# Reading a minibinder's interface with a nucleoside diphosphate kinase regulator

The starting design is a helical, 90-residue minibinder set against the nucleoside diphosphate kinase regulator of Gammaproteobacteria. All structures and binding effects here are computed, not measured.

Target sequence: MPFPRSVLLGQQDLNRIEALLRRSKADDYRQLFDELDAATVMPDHLLPRDVVVMNSRVTFVDLDTGFESAVKLVYPDEAGAAAGNVSILAPVGAALLGLRVGESIEWPLPGGGRRRLEVVSQERQ

Starting design: MSSRERYERALEKVREVFERLKERARAKGYREAVELLDRAQDLVYLFIPPEEFESMSPREKIEEVVRILRERAERNPEEFAPILEVLDEV

A model of the two together, with the target as the first chain:
Amino acid sequence: MPFPRSVLLGQQDLNRIEALLRRSKADDYRQLFDELDAATVMPDHLLPRDVVVMNSRVTFVDLDTGFESAVKLVYPDEAGAAAGNVSILAPVGAALLGLRVGESIEWPLPGGGRRRLEVVSQERQ
Amino acid sequence: MSSRERYERALEKVREVFERLKERARAKGYREAVELLDRAQDLVYLFIPPEEFESMSPREKIEEVVRILRERAERNPEEFAPILEVLDEV
């Protein structure tokens, strides 16, 4: 039986991200909080290999524009270390975490818009 | 100020930077660049944590938007080449 369609998250990533959010202003990251609260959490060794995790290099498509992008999902202190690093605290980082290849998500934008993103590929580092 | 209001202010600053870039592209006759900047404008803020963007100076905000546009251009060079011409002249 397939599980309900929700993002998948390893326990270690959950623990680190929750610690990060406790040090941040929670109101700024409500969407990420809600995503973590709804996630299906499992031991890291049970997480399917095609799930986007922290430090994944992710290729995704913005379904509304057709633009393809590649990012590496990192913690904030690593965001400036290399081109293409994107913080988990950025909207795109929060949207991609826990998706499987081929999955898409609608991510609400401040000001009322939405953005549809689809994971094309990911490679763990 | 609420976190939503703070984030909306940061988005308005991104829009202001894009309007300046579009004015420059328009002045040079780069119509494709104007259209691409319109389409890309909402995407840039997906890469910017709201708390960090709001804390930046006006100059730092411009530099960050330019950095994000250059990074995207490297991934999609055919679609972003006209924008690179505008950025190089800034």
């Amino acid at each position: 039986m397939p599980f309900p369609r929700s993002v998948l998250l390893g326990q270690q990533d959950l623990n680190r991200i929750e610690a990060l959010l406790r040090r941040s202003k929670a109101d700024d990251y409500r969407q990420l909080f809600d995503e973590l609260d709804a996630a299906t959490v499992m031991p890291d060794h049970l997480l399917p290999r095609d799930v986007v995790v922290m430090n994944s290099r992710v290729t995704f498509v913005d379904l509304d524009t057709g633009f393809e992008s590649a990012v590496k999902l990192v913690y904030p202190d690593e965001a400036g270390a290399a081109a293409g690093n994107v913080s988990i605290l950025a909207p795109v980082g929060a949207a991609l975490l826990g998706l499987r290849v081929g999955e898409s998500i609608e991510w609400p934008l401040p000001g009322g818009g939405r953005r549809r993103l689809e994971v094309v590929s990911q490679e763990r580092q | 100020m609420s976190s939503r209001e703070r984030y909306e202010r940061a988005l308005e600053k991104v829009r202001e930077v894009f309007e300046r870039l579009k004015e420059r592209a328009r002045a040079k006759g780069y119509r494709e660049a104007v259209e691409l900047l319109d389409r890309a404008q909402d995407l840039v803020y997906l890469f910017i944590p709201p708390e960090e963007f709001e804390s930046m100076s006006p100059r730092e905000k411009i530099e960050e938007v330019v950095r994000i546009l250059r990074e995207r251009a490297e991934r999609n060079p055919e679609e972003f080449a006209p924008i690179l011409e505008v950025l190089d002249e800034v």

Binder helix 2 lays Leu43, Leu46 and Phe47 across a largely hydrophobic target surface that includes Phe60, Phe67, Val71 and Val92. Helices 1 and 3 meet the target's Asp27–Tyr29 stretch, while helices 4 and 5 lie along its Phe67–Ala70 strand. Each candidate edits the binder and is compared with the best design so far.

## 1. p.Tyr7Leu

Q: What happens when leucine replaces Tyr7 in helix 1?

A: Affinity is expected to stay about the same, so Tyr7 remains. Tyrosine rests against target Pro110, whereas leucine only grazes it, at no evident cost.

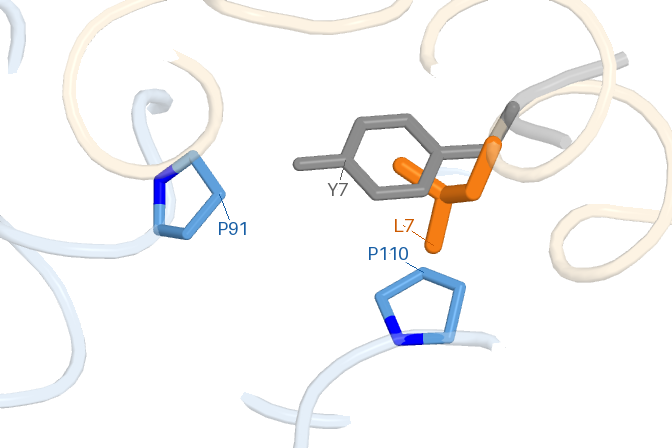
Edit p.Tyr7Leu, with the old side chain gray, the new one orange, and target Pro91 and Pro110 blue. Dashes in these pictures mark polar contacts in a single prediction; some don't hold up in repeat predictions, and the text doesn't count them.

## 2. p.Tyr45Thr

Q: How does threonine compare with Tyr45 in helix 2?

A: The edit is expected to leave affinity essentially unchanged and is not kept. Tyrosine's packing against target Leu109 gives way to faint contact with Leu109 and Pro91, suggesting that the ring contributes little overall.

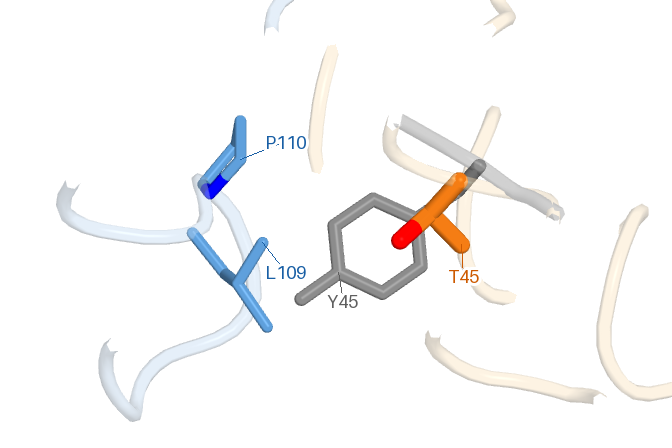
Edit p.Tyr45Thr beside target Leu109 and Pro110.

## 3. p.Phe47Trp

Q: What follows from enlarging Phe47, in helix 2, to tryptophan?

A: This is expected to reduce affinity, and Phe47 stays. Phenylalanine nestles among target Phe60, Val71, Val86 and Val92. The larger indole may not fit this hydrophobic cluster, though the candidate cannot be placed reliably enough to tell.

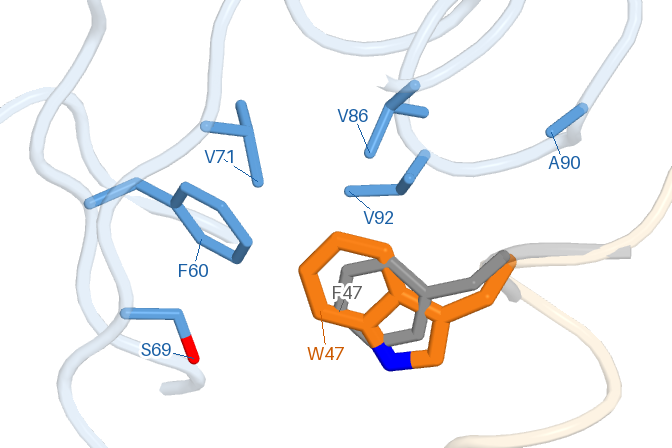
Edit p.Phe47Trp among target Phe60, Val71, Val86 and Val92.

## 4. p.Leu46Lys

Q: What does lysine do in place of Leu46 in helix 2?

A: It is expected to reduce affinity, so leucine is retained. Leu46 lies against target Arg115 and shares a backbone-to-backbone hydrogen bond with target Val92. Lysine may bring an unwelcome positive charge near that arginine, but its modelled placement is uncertain.

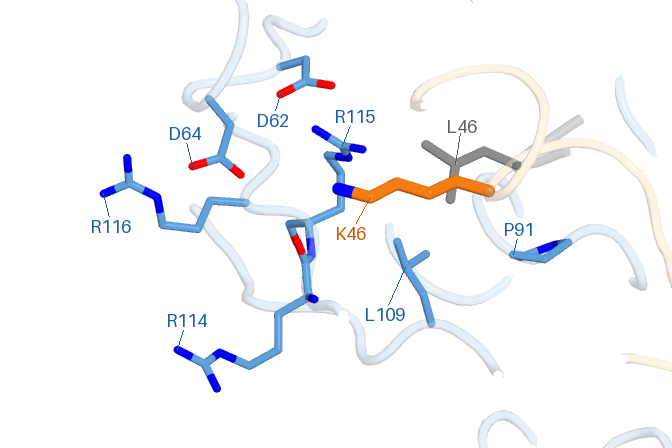
Edit p.Leu46Lys laid onto the earlier design's pose, near target Asp62, Pro91, Leu109 and Arg115.

## 5. p.Arg75Phe

Q: Helix 4 trades Arg75 for phenylalanine. What is the effect?

A: The edit is expected to enhance affinity greatly, making this the best design so far. Phenylalanine keeps arginine's contact with target Ala70 and adds Gly84, small residues that plausibly let a flat ring settle close. Binder Arg72 also gains a hydrogen bond to the Ala70 backbone, and binder Asp42 meets target Leu109.

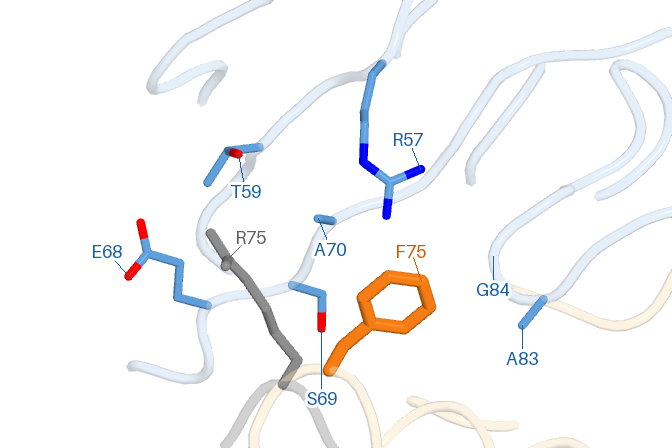
Edit p.Arg75Phe near target Glu68, Ser69, Ala70 and Gly84.

## 6. p.Glu79Gln

Q: What comes of turning Glu79, in helix 5, into its neutral amide?

A: Glutamine is expected to enhance affinity and is carried forward. It still rests on target Phe67 and now hydrogen-bonds to the backbone of target Gly66 and Glu68. An amide can donate hydrogen bonds to carbonyls, which a carboxylate cannot, and that probably explains the gain.

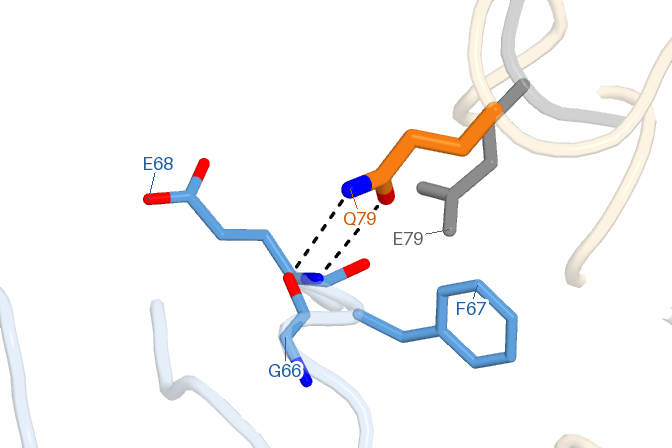
Edit p.Glu79Gln beside target Gly66, Phe67 and Glu68.

## 7. p.Ser3Glu

Q: How does the design fare with glutamate for Ser3 in helix 1?

A: The change is expected to reduce affinity and is dropped. Serine touches target Asp27 and Asp28 and hydrogen-bonds to the Asp27 backbone. Glutamate loses these contacts and puts a negative charge near Asp28, probably causing repulsion.

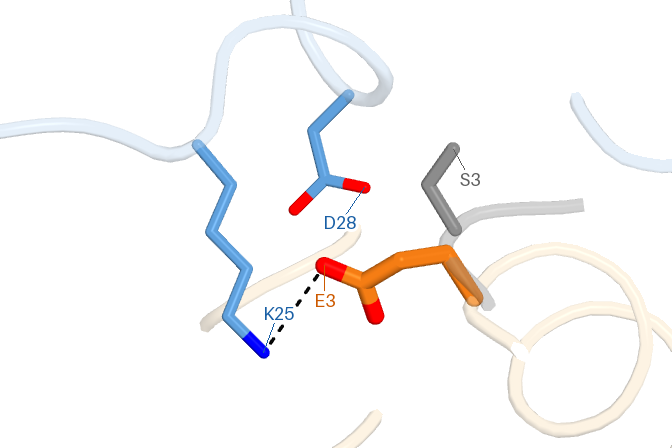
Edit p.Ser3Glu near target Lys25 and Asp28, with the old binder laid onto the new pose.

## 8. p.Leu36Glu

Q: Suppose Leu36 in helix 2 becomes glutamate. What then?

A: This is expected to reduce affinity sharply, so Leu36 stays. Leucine leans on target Phe67, while glutamate finds no stable partner, and binder Gln79 loses its hydrogen bond to target Gly66. The aromatic ring appears to prefer a nonpolar neighbour here.

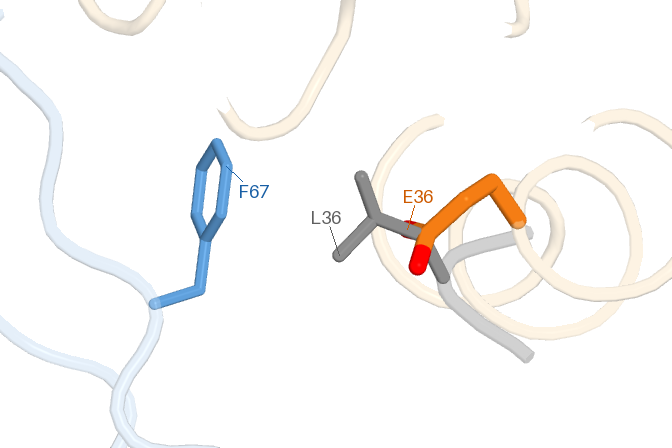
Edit p.Leu36Glu beside target Phe67.

## 9. p.Tyr7Phe

Q: What is the result of removing the hydroxyl from Tyr7 in helix 1?

A: Phenylalanine is expected to reduce affinity and is set aside. Either ring contacts target Pro110, although binder Glu8 and Tyr45 now lose touch with that proline. Leucine also lacks a hydroxyl and is tolerated in the starting design, so the contacts offer no simple explanation.

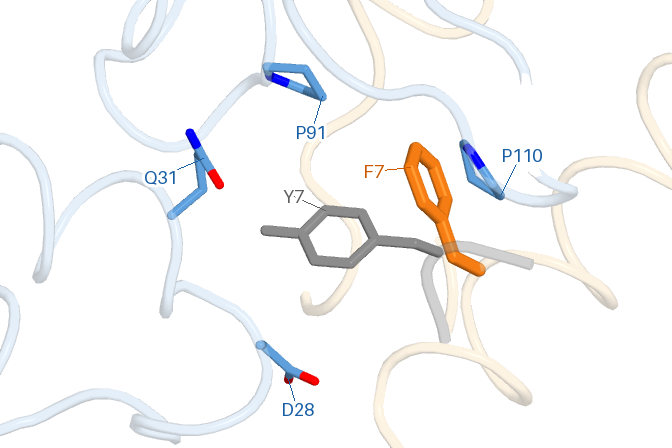
Edit p.Tyr7Phe near target Asp28, Gln31, Pro91 and Pro110.

## 10. p.Pro49Met

Q: How does methionine serve in place of Pro49, in the loop after helix 2?

A: No appreciable change in affinity is expected, and proline stays. Methionine keeps the contacts with target Leu89 and Ala90 and adds Ser87. Losses elsewhere, including binder Phe47 against target Phe60, may offset that addition.

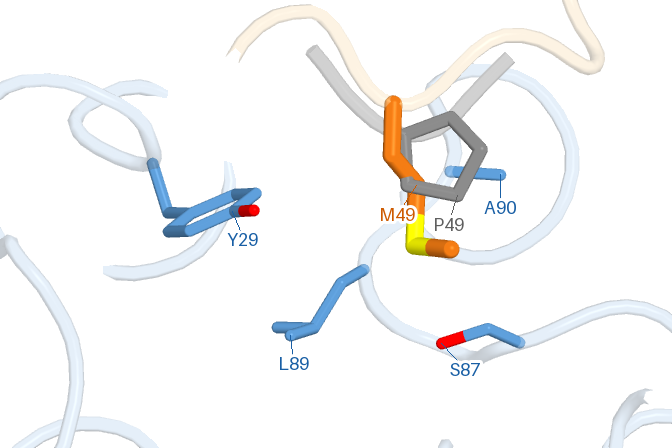
Edit p.Pro49Met near target Tyr29, Ser87, Leu89 and Ala90.

## 11. p.Tyr45Leu

Q: What if Tyr45 in helix 2 becomes leucine?

A: The edit is expected to enhance affinity and joins the best design so far. Tyrosine here contacts target Pro91, Leu109 and Pro110, whereas leucine merely brushes Pro91. The benefit may be indirect: binder Arg4 gains a hydrogen bond to the backbone of target Gly111, and leucine favors a helix more than tyrosine or threonine does.

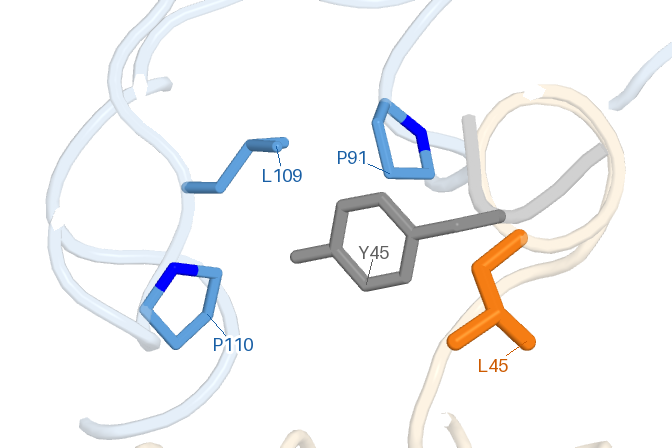
Edit p.Tyr45Leu near target Pro91, Leu109 and Pro110.

## 12. p.Arg4Trp

Q: How does tryptophan compare with Arg4 in helix 1?

A: It is expected to reduce affinity, so arginine is kept. Arg4 lies along target Pro110 and Gly111 and hydrogen-bonds to the latter's backbone. Tryptophan makes no lasting contact, suggesting that this loop suits a flexible hydrogen-bond donor.

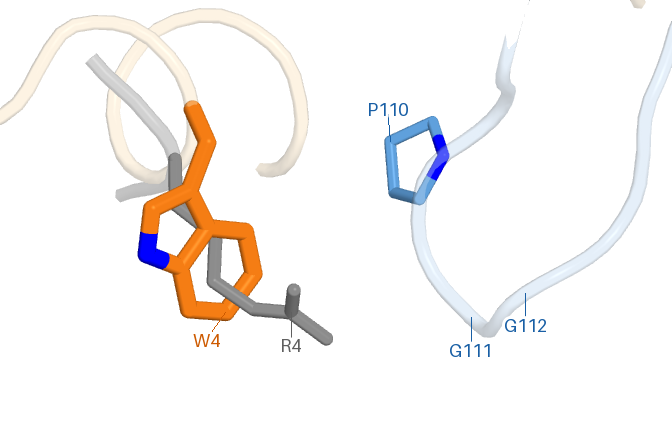
Edit p.Arg4Trp beside target Pro110, Gly111 and Gly112.

## 13. p.Leu45Asp

Q: What does aspartate do in place of Leu45 in helix 2?

A: Aspartate is expected to reduce affinity greatly, and Leu45 remains. Both only skim target Pro91, with aspartate also grazing Leu109, but binder Arg4 loses its hold on target Gly111. A charge in nonpolar surroundings, or aspartate's poor helix formation, may be responsible.

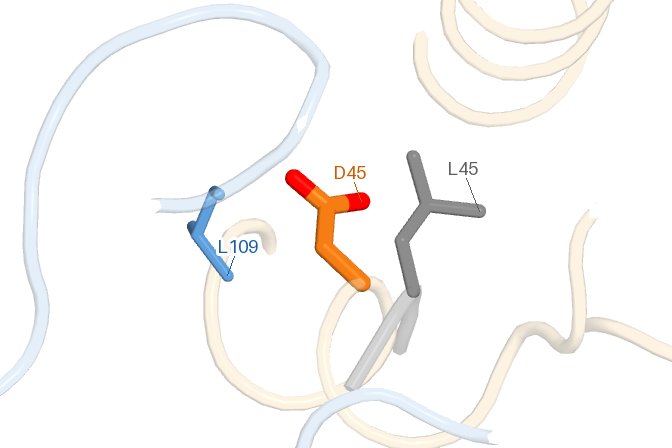
Edit p.Leu45Asp beside target Leu109.

## 14. p.Arg72Leu

Q: Leucine replaces Arg72 in helix 4. How does the candidate fare?

A: The edit is expected to reduce affinity steeply and is not adopted. Arginine hydrogen-bonds to target Ser69 and the Ala70 backbone. Leucine's side chain can form neither bond and scarcely reaches Ser69, so the helix probably loses an anchor on this strand.

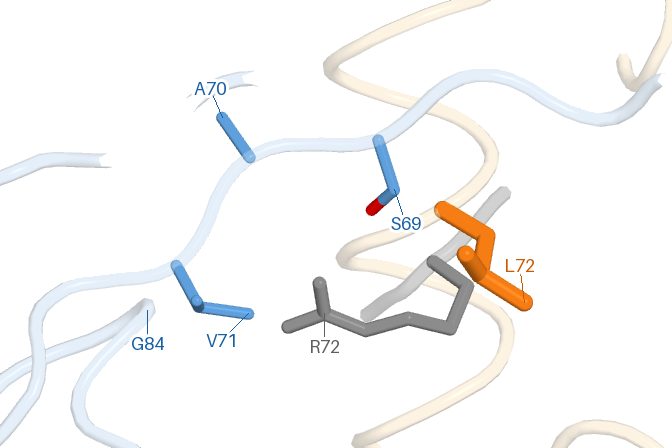
Edit p.Arg72Leu near target Ser69, Ala70, Val71 and Gly84.

## 15. p.Leu45Met

Q: What happens with methionine instead of Leu45 in helix 2?

A: Affinity is expected to hold roughly steady, and leucine stays. Each makes only glancing contact with target Pro91. Both are nonpolar and comfortable in helices, which may matter more here than exact shape.

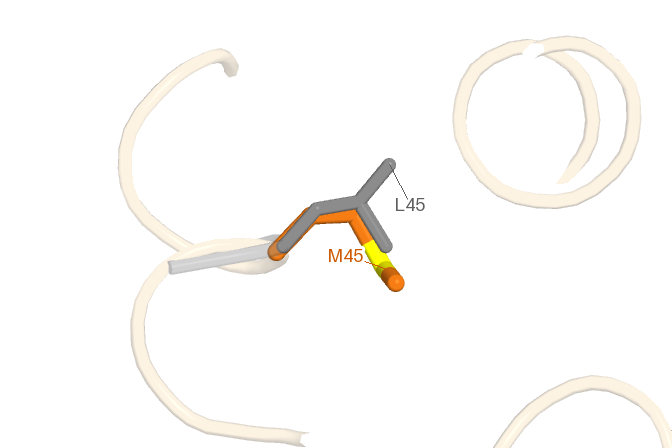
Edit p.Leu45Met, with no target residue close enough to be drawn.

## 16. p.Gln79Arg

Q: What is the effect of arginine in place of Gln79 in helix 5?

A: It is expected to reduce affinity, so glutamine remains. Contact with target Phe67 survives, but the hydrogen bonds to the Gly66 and Glu68 backbone disappear. Arginine is also a donor, so glutamine's length and geometry seem to matter.

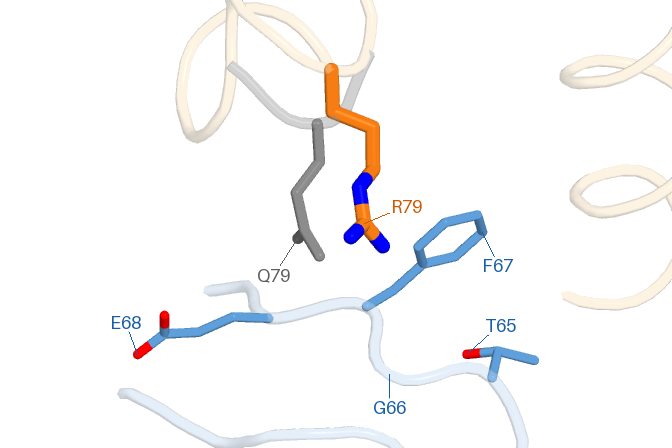
Edit p.Gln79Arg near target Thr65, Gly66, Phe67 and Glu68.

## 17. p.Pro50Arg

Q: What follows when Pro50 in helix 3 becomes arginine?

A: The edit is expected to reduce affinity and is left behind. Proline sits against target Asp28 and Tyr29. Arginine hardly touches Asp28 and forms no salt bridge, while binder Ser3 and Arg4 lose hydrogen bonds. The compact ring may help seat this part of the binder.

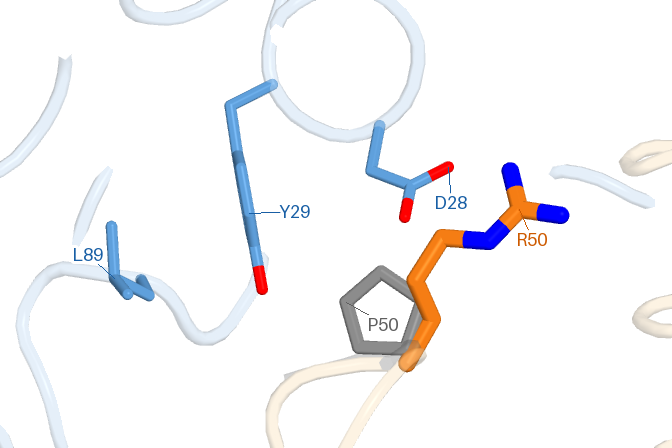
Edit p.Pro50Arg near target Asp28, Tyr29 and Leu89.

## 18. p.Ser2Thr

Q: How does threonine compare with Ser2, just before helix 1?

A: Expected affinity is about the same, and serine is kept. Both residues only brush target Asp27, so the extra methyl group apparently has little to engage.

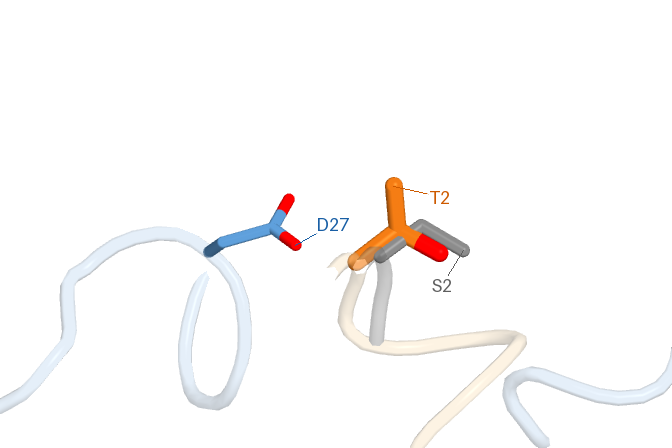
Edit p.Ser2Thr beside target Asp27.

## What this target wants

The best design overall carries p.Tyr45Leu, p.Arg75Phe and p.Glu79Gln. Together they are expected to enhance affinity greatly over the start, and the interface is confidently predicted.

Final design: MSSRERYERALEKVREVFERLKERARAKGYREAVELLDRAQDLVLLFIPPEEFESMSPREKIEEVVRILRERAEFNPEQFAPILEVLDEV

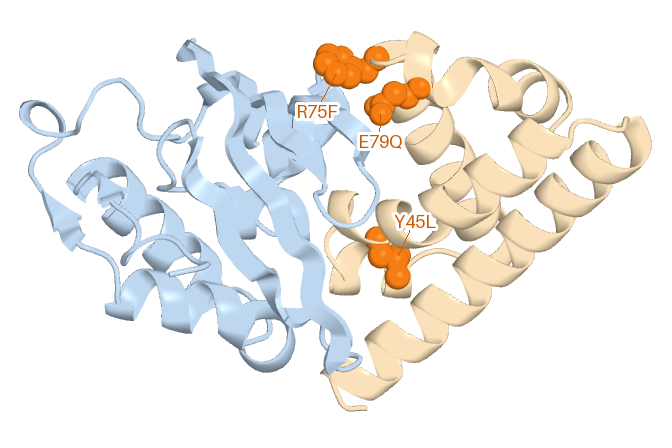
The final complex, with the target pale blue, the binder pale orange and the side chains that differ from the start as orange spheres.

The predictions favor a hydrophobic face on binder helix 2: Leu36 against target Phe67, Leu46 against target Arg115, and Phe47 in the target's Phe60, Val71 and Val92 cluster. Binder position 45 does best with leucine or methionine, despite little direct contact.

Along the target's Gly66–Ala70 strand, they favor phenylalanine at binder position 75, with Arg72 and Gln79 supplying hydrogen bonds to the target backbone. Elsewhere, the binder's compact Ser3 and Pro50 suit the region around target Asp28, and its Arg4 and Tyr7 suit the target's Pro110 loop.

In the binder, the predictions argue most strongly against acids at positions 36 and 45 and against losing Arg72's hydrogen bonds. They also disfavor glutamate at 3, phenylalanine at 7, lysine at 46, tryptophan at 4 or 47, and arginine at 50 or 79.